Designing a small helical binder for YedF

The site on YedF poses a mixed chemical problem: methionine, valine and leucine side chains lie among glutamates and basic residues, beside a loop with exposed backbone. A binder has to cover the greasy parts while accommodating the charged and polar ones. The target is the sulfurtransferase-like selenium metabolism protein YedF from Syntrophothermus, possibly one domain of it. Nothing here was tested at the bench; all structures and effects on binding are model predictions.

Target sequence: MERIVDARDLSGVLTPSLSPVEQAVLLVTGRTLGRGEEDLGKKLMRSFLFNLSQREGVVKTIVLINSGVLLAIEGSDVVEYLMTLERSGVEVLSCNACLDYYRVREKLMVGTVTNMYNVIDLLANAYKVITV

Starting binder: DEEEEEKLRRMFVLVERMLKKAKELARKNPDYPKEAERIIKLFLVILKRIKKGKVDIGQVERNIKYILRKNPLQEDYRKLLEEFLEEAKEIKDA

Predicted structure:
């Protein structure tokens, strides 16, 4: 089956799965995926991050805020998934005020620290934001 | 402050040397391409943080110790990470 080509395709831009401009910023607002039962939400977040770590090019940046910063500290059951994502080129960012609230700054295992000003800038300039 | 800048400079030199060693190991022994890629990408991440002024030596040490504990590595790559840890500790404690 032949693909139909239009004038935009003639620009010389070639896109494999997702170009860097199409890759999402993932905003993680807590340690659980969704609202409801905490145990289920933790299992869902683990499953989400595992599957995300197996797929390159979906996200370019992961921003962790609120209890989401707890995913990136020592003892977290998802830290390996975040490390895999970081090695593949994904920038992982943890909110400084959140790390301070939980008193876990010295336990940060993956990524770097950011602040709310930078988070707003990232979200405002993102092609796509996925919030979980 | 002046000592923190010196530590960053020393970390930069260390990470660049480790990256060169990792690339040479990959060339000499191509039987472990996934391990080579993992280790090279690790040092590239650290180097990127240093260039942005965002490196935390303690975090880097925790990360490397985690990798050594949880992953069976080919001996040359294991020794490379152990060498890095020794030198990074000397920089941090200086």
């Amino acid at each position: 089956m032949e693909r139909i080509v239009d004038a935009r395709d003639l620009s010389g831009v070639l896109t494999p799965s997702l170009s860097p401009v199409e890759q999402a910023v993932l905003l993680v607002t807590g340690r659980t995926l969704g609202r409801g039962e905490e145990d289920l939400g933790k299992k869902l977040m683990r499953s989400f991050l595992f599957n995300l770590s197996q797929r390159e090019g979906v996200v370019k940046t992961i921003v962790l805020i609120n209890s989401g910063v707890l995913l990136a500290i020592e003892g977290s059951d998802v830290v390996e998934y975040l490390m895999t994502l970081e090695r593949s080129g994904v920038e992982v960012l943890s909110c400084n005020a959140c790390l301070d609230y939980y008193r876990v700054r010295e336990k940060l295992m993956v990524g770097t620290v950011t602040n709310m000003y930078n988070v707003i800038d990232l979200l405002a300039n993102a092609y796509k934001v996925i919030t979980v | 402050d002046e000592e923190e800048e010196e530590k960053l400079r020393r970390m930069f030199v260390l990470v660049e040397r480790m990256l060169k060693k990792a690339k040479e190991l990959a060339r000499k022994n191509p039987d472990y391409p996934k391990e080579a890629e993992r280790i090279i990408k690790l040092f590239l991440v650290i180097l990127k943080r240093i260039k942005k002024g965002k490196v935390d030596i303690g975090q880097v040490e925790r990360n490397i110790k985690y990798i050594l504990r949880k992953n069976p590595l080919q001996e040359d790559y294991r020794k490379l990470l152990e060498e890095f840890l020794e030198e990074a500790k000397e920089i941090k404690d200086a």

The binder meets the target with its second and third helices. From helix 2, R38 forms a salt bridge with target E80 and, like K41, lies against target R87. V45 rests on target E86, while K52 and R49 pair with target E91 and E86, respectively. From helix 3, Q59, R62 and N63 hydrogen-bond to the target backbone between E106 and G111, and Y66 and I67 cover target M83. This design is the first running best, and each trial mutates the running best and is compared with it.

Trial 1 makes K54M, in the binder loop between these helices, and predicted binding is unchanged. The lysine only grazes target T112, whereas methionine rests against it. That small gain in contact brings no evident benefit, so K54 stays.

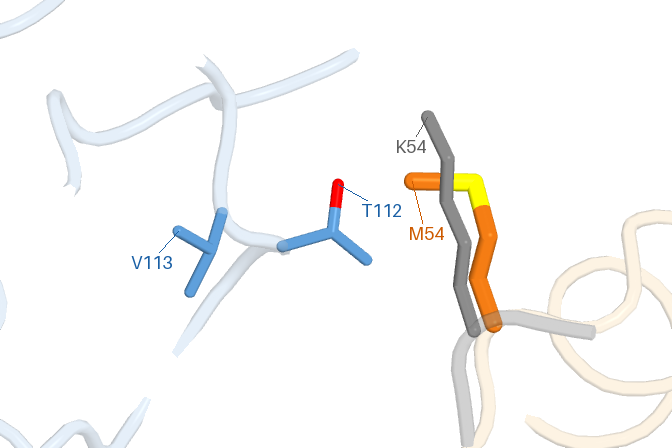
K54M beside target T112 and V113, with the old side chain in gray, the new one in orange and target residues in blue. Dashes in these pictures mark polar contacts in a single prediction; only those that persist from model to model count as bonds in the text.

Trial 2 combines R38I/K41Y in helix 2, and the binder is less likely to bind, by the model. The variant has no reliable pose. Two flexible, charged side chains beside target R87 give way to stiffer ones, and the salt bridge to target E80 is no longer possible. Either mutation could be responsible, and neither is kept.

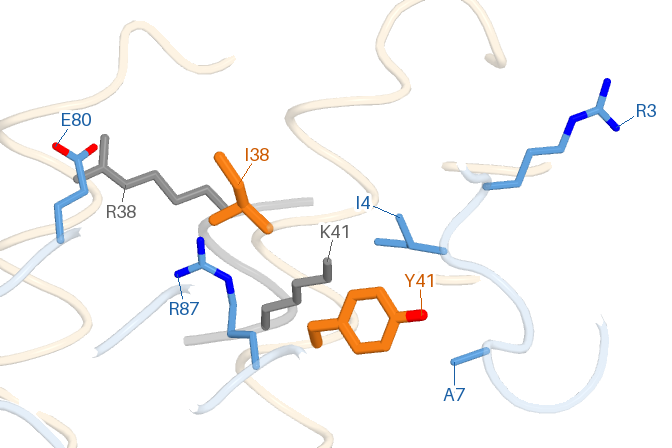
R38I/K41Y with target E80 and R87 among the residues drawn.

Trial 3, I67M in helix 3, has no clear predicted effect. Isoleucine sits against target M83, while methionine hardly reaches it. A looser contact seems tolerable here but offers nothing, and I67 remains.

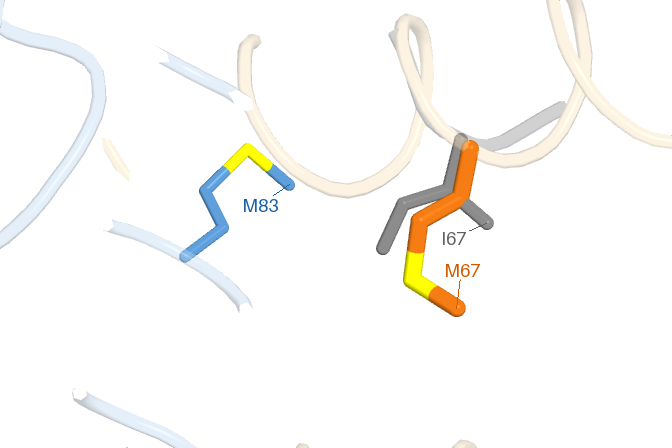
I67M near target M83, with the old binder laid onto the new pose.

With Q59L in helix 3, trial 4 leaves expected affinity about the same. Leucine keeps the contacts with target L108 and M109 but loses the hydrogen bond to the backbone of target G111. That bond may be dispensable, or offset by the greasier side chain. Q59 is retained.

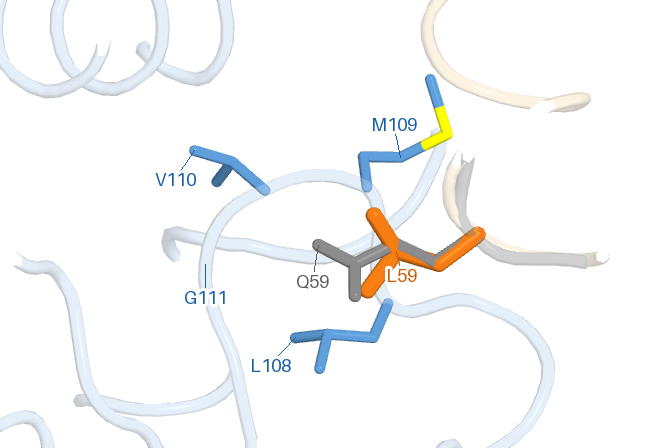
Q59L with target L108, M109, V110 and G111, the old binder laid onto the new pose.

In trial 5, R62F in helix 3 is predicted to impair binding. Arginine hydrogen-bonds to the backbone of target E106 and L108 while lying along K107 and M109. Phenylalanine cannot donate such bonds, which may be why the model cannot place the variant with confidence. The mutation is dropped.

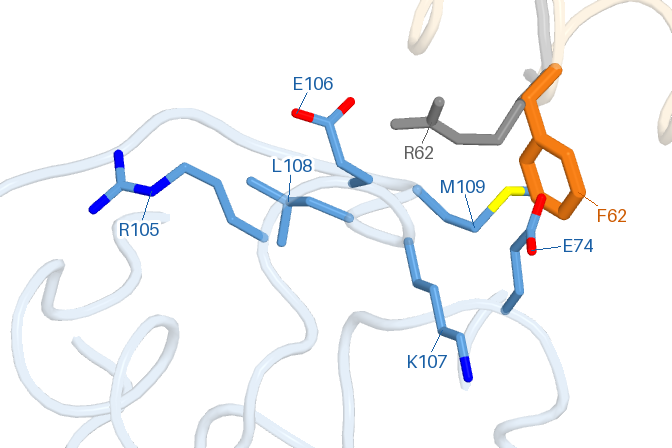
R62F near target E74 and R105 through M109, with the variant laid onto the earlier pose.

Trial 6 puts a tyrosine in each contact helix, R49Y/Q59Y, and the predicted effect is neutral. Y49 trades the salt bridge with target E86 for a hydrogen bond and also touches target G111. Y59 keeps the glutamine's contacts and adds target V110. Elsewhere, binder Y66 gains a hydrogen bond to target E80, but binder D56 nears the like-charged target E106, and the binder's R38 and K52 lose their contacts with target R87 and E91, respectively. Gains and losses may cancel, and the pair is set aside.

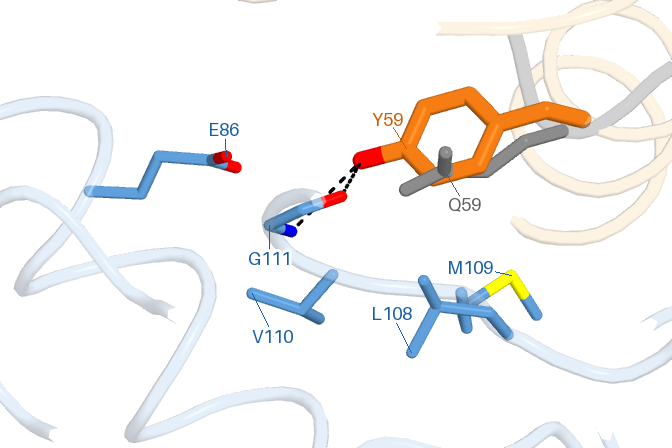
Q59Y with target E86, L108, M109, V110 and G111.

Trial 7 makes R49K in helix 2, and predicted binding is greatly improved. Lysine preserves the salt bridge with target E86 and the contact with T112, and adds one with G111, while binder Q59 comes away from target L108. The slimmer cation may fit this spot better, though such modest shifts do not explain so large a gain. This variant becomes the running best.

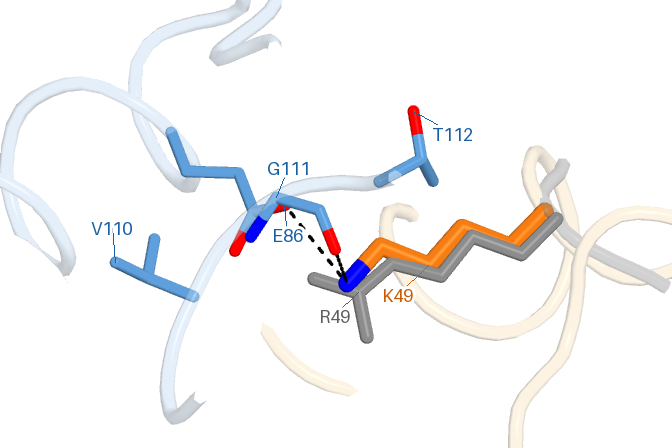
R49K with target E86, V110, G111 and T112.

For F84Y in helix 4, trial 8, the model expects similar affinity. Neither ring makes lasting contact with the target, so the added hydroxyl has no partner there. F84 stays.

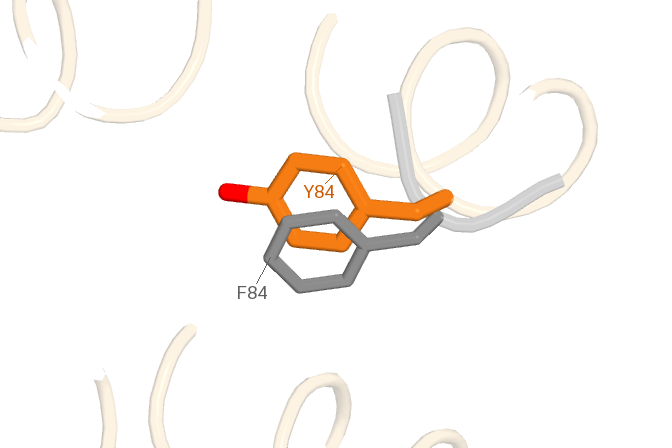
F84Y, with no target residue close enough to be drawn.

Trial 9 pairs K54D in the loop with R62H in helix 3, and the predicted effect is strongly negative. No dependable pose emerges. Histidine is probably too short to reproduce the arginine's bonds to the target backbone, in keeping with R62F. Aspartate also brings negative charge to a largely acidic site, at a position where lysine now rests on target T112. The two effects cannot be separated, and both mutations are discarded.

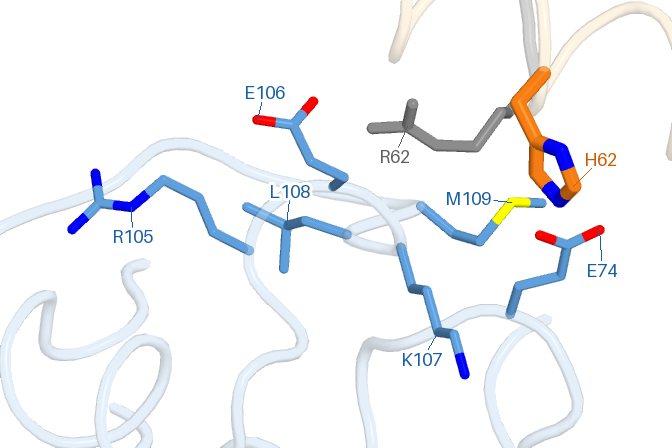
R62H near target E74 and R105 through M109, with the variant laid onto the earlier pose.

In trial 10, D31E in a binder loop leaves predicted binding where it was. The charge is conserved and neither residue steadily touches the target. D31 is retained.

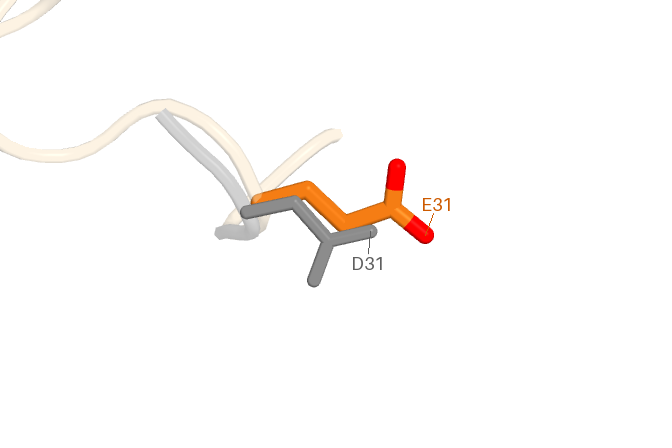
D31E, with no target residue near enough to show.

Trial 11, N63Q in helix 3, is expected to enhance affinity. Both amides lie against target M83 and hydrogen-bond to the backbone of target M109, but glutamine also bonds to target E86. Its extra methylene plausibly lets one side chain span the target's loop and helix. Q63 joins K49 in the running best.

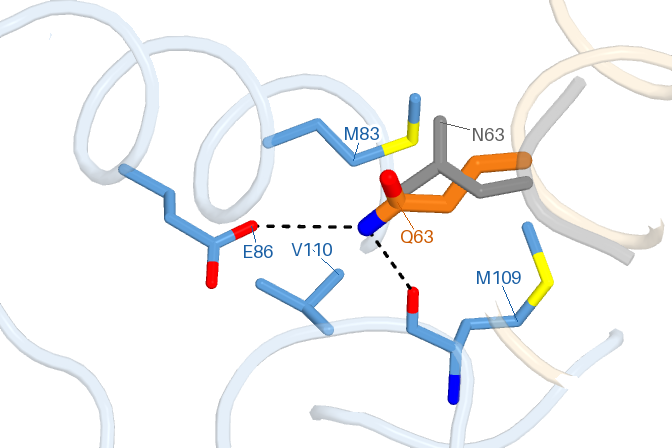
N63Q with target M83, E86, M109 and V110.

Trial 12 makes Y66N in helix 3, and the binder is far less likely to bind, by the model. Tyrosine spreads over target E80, M83 and M109, whereas the asparagine variant has no trustworthy pose. A small polar side chain presumably cannot cover the two methionines as a ring does. Y66 stays.

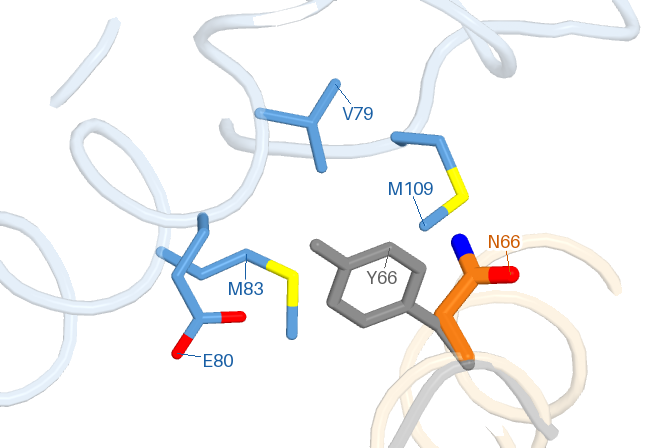
Y66N with target V79, E80, M83 and M109, the variant laid onto the earlier pose.

With V45Q in helix 2, trial 13 sharply reduces predicted binding. Glutamine still lies against target E86, but binder K41 loses target R87 and binder K49 loses target T112. A new salt bridge from binder K54 to target E91 does not compensate. The longer, polar side chain seems to disturb how helix 2 sits, so valine is kept.

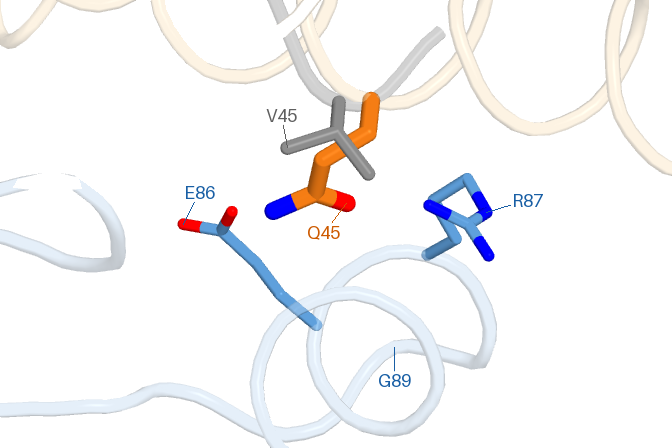
V45Q with target E86, R87 and G89.

In trial 14, R38M in helix 2 is predicted to improve binding. In the running best, R38 no longer pairs with target E80, yet its positive charge remains close to target R87. Methionine keeps the contact with R87 and removes that repulsion, a likely source of the gain. This suggests that losing the charge at position 38 was not in itself the trouble with R38I/K41Y. M38 is carried forward.

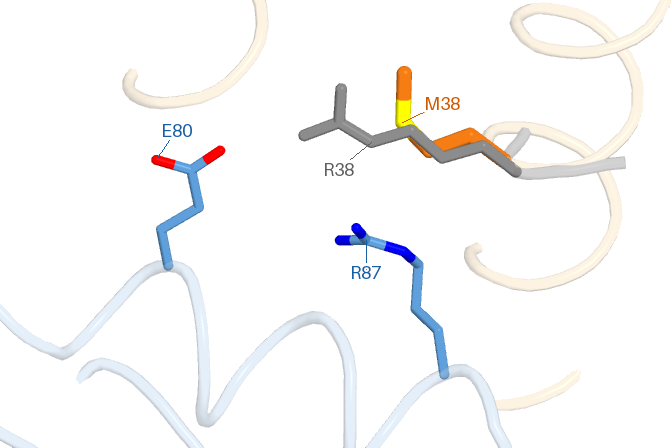
R38M with target E80 and R87.

Trial 15 combines F43L in helix 2 with K54L in the loop, and the predicted effect is positive. Position 43 has no stable target contact with either residue, and L54 rests on target T112 as the lysine did. The contacts therefore do not explain the gain, and since K54M was neutral, a greasy residue there is not a sufficient explanation. Neither mutation can be credited alone, and both enter the running best.

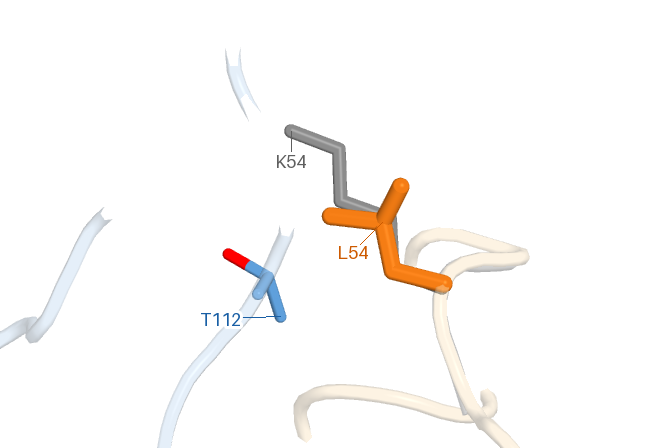
K54L beside target T112.

Trial 16, Y66R/K70Y in helix 3, is expected to reduce affinity severely. Y66 had covered target V79, E80, M83 and M109, while K70 had no persistent contact, and the variant cannot be placed reliably. Loss of the ring at position 66 is the likelier cause, given Y66N, although K70Y is not tested alone. Both are dropped.

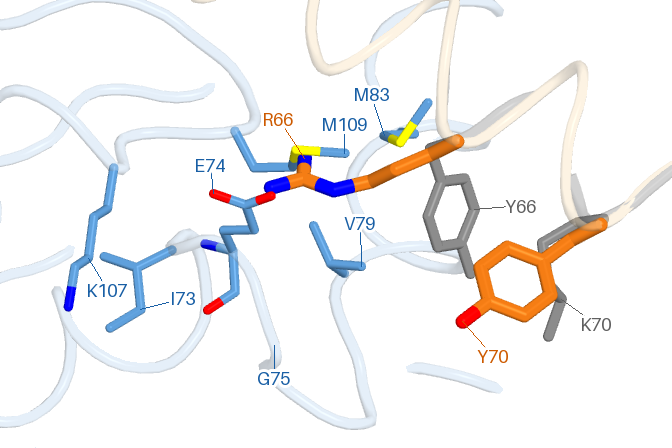
Y66R/K70Y with target V79, M83, K107 and M109 among those drawn, the variant laid onto the earlier pose.

Trial 17 makes L42M in helix 2, and predicted binding is essentially unchanged. Methionine lies against target R87, which leucine only brushes. As with K54M, a closer touch brings no clear benefit, and L42 stays.

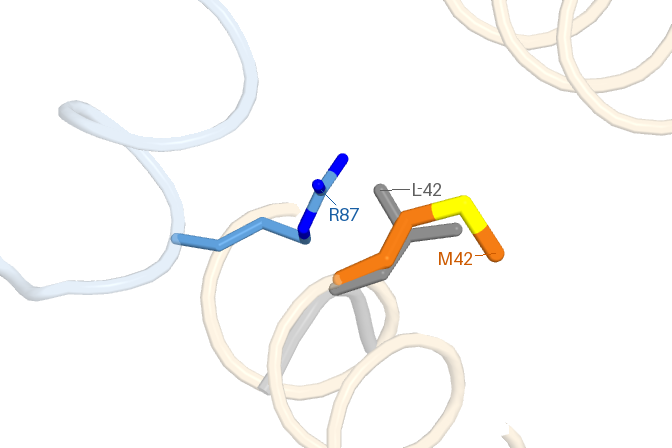
L42M beside target R87.

The best design overall is that of trial 15, carrying R38M/F43L/R49K/K54L/N63Q. It is far more likely to bind than the starting design, by the model, and its interface is predicted with confidence.

Final binder: DEEEEEKLRRMFVLVERMLKKAKELARKNPDYPKEAEMIIKLLLVILKKIKKGLVDIGQVERQIKYILRKNPLQEDYRKLLEEFLEEAKEIKDA

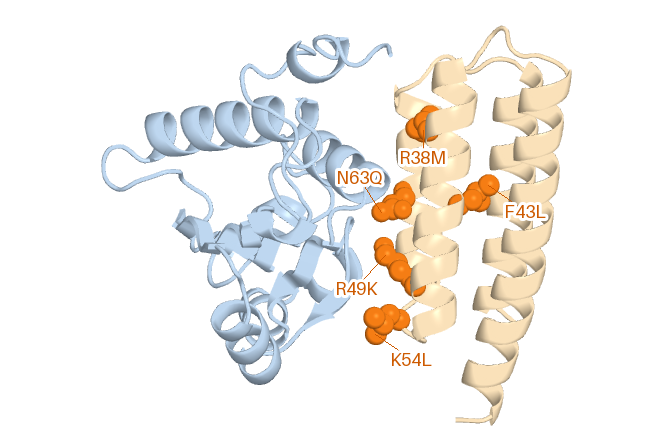
The whole final complex, with the target in pale blue, the binder in pale orange and the side chains that differ from the start as orange spheres.

Against this target, the predictions favor a helix 3 with tyrosine at position 66 covering target V79, M83 and M109, and arginine at 62 donating hydrogen bonds to the backbone of target E106 and L108. Glutamine is preferred to asparagine at 63, where it touches target M83 and bonds to the M109 backbone, although its bond to target E86 is not seen in the final model. Along helix 2, they favor a compact, nonpolar valine at 45 against target E86, lysine at 49 to pair with that glutamate, and neutral methionine at 38 beside target R87. Binder K41 on target R87 and the salt bridge from binder K52 to target E91 persist, though neither position is tested alone. Leucines at 43 and 54 are supported only as a pair, and positions 42, 59 and 67 tolerate the nonpolar alternatives tried.

The predictions argue against giving up the ring at 66 or the arginine at 62, placing a longer polar residue at 45, or leaving an unpaired positive charge beside target R87. Simply adding contact at positions 42 or 54, or making conservative changes away from the interface at 31 or 84, brings no predicted gain.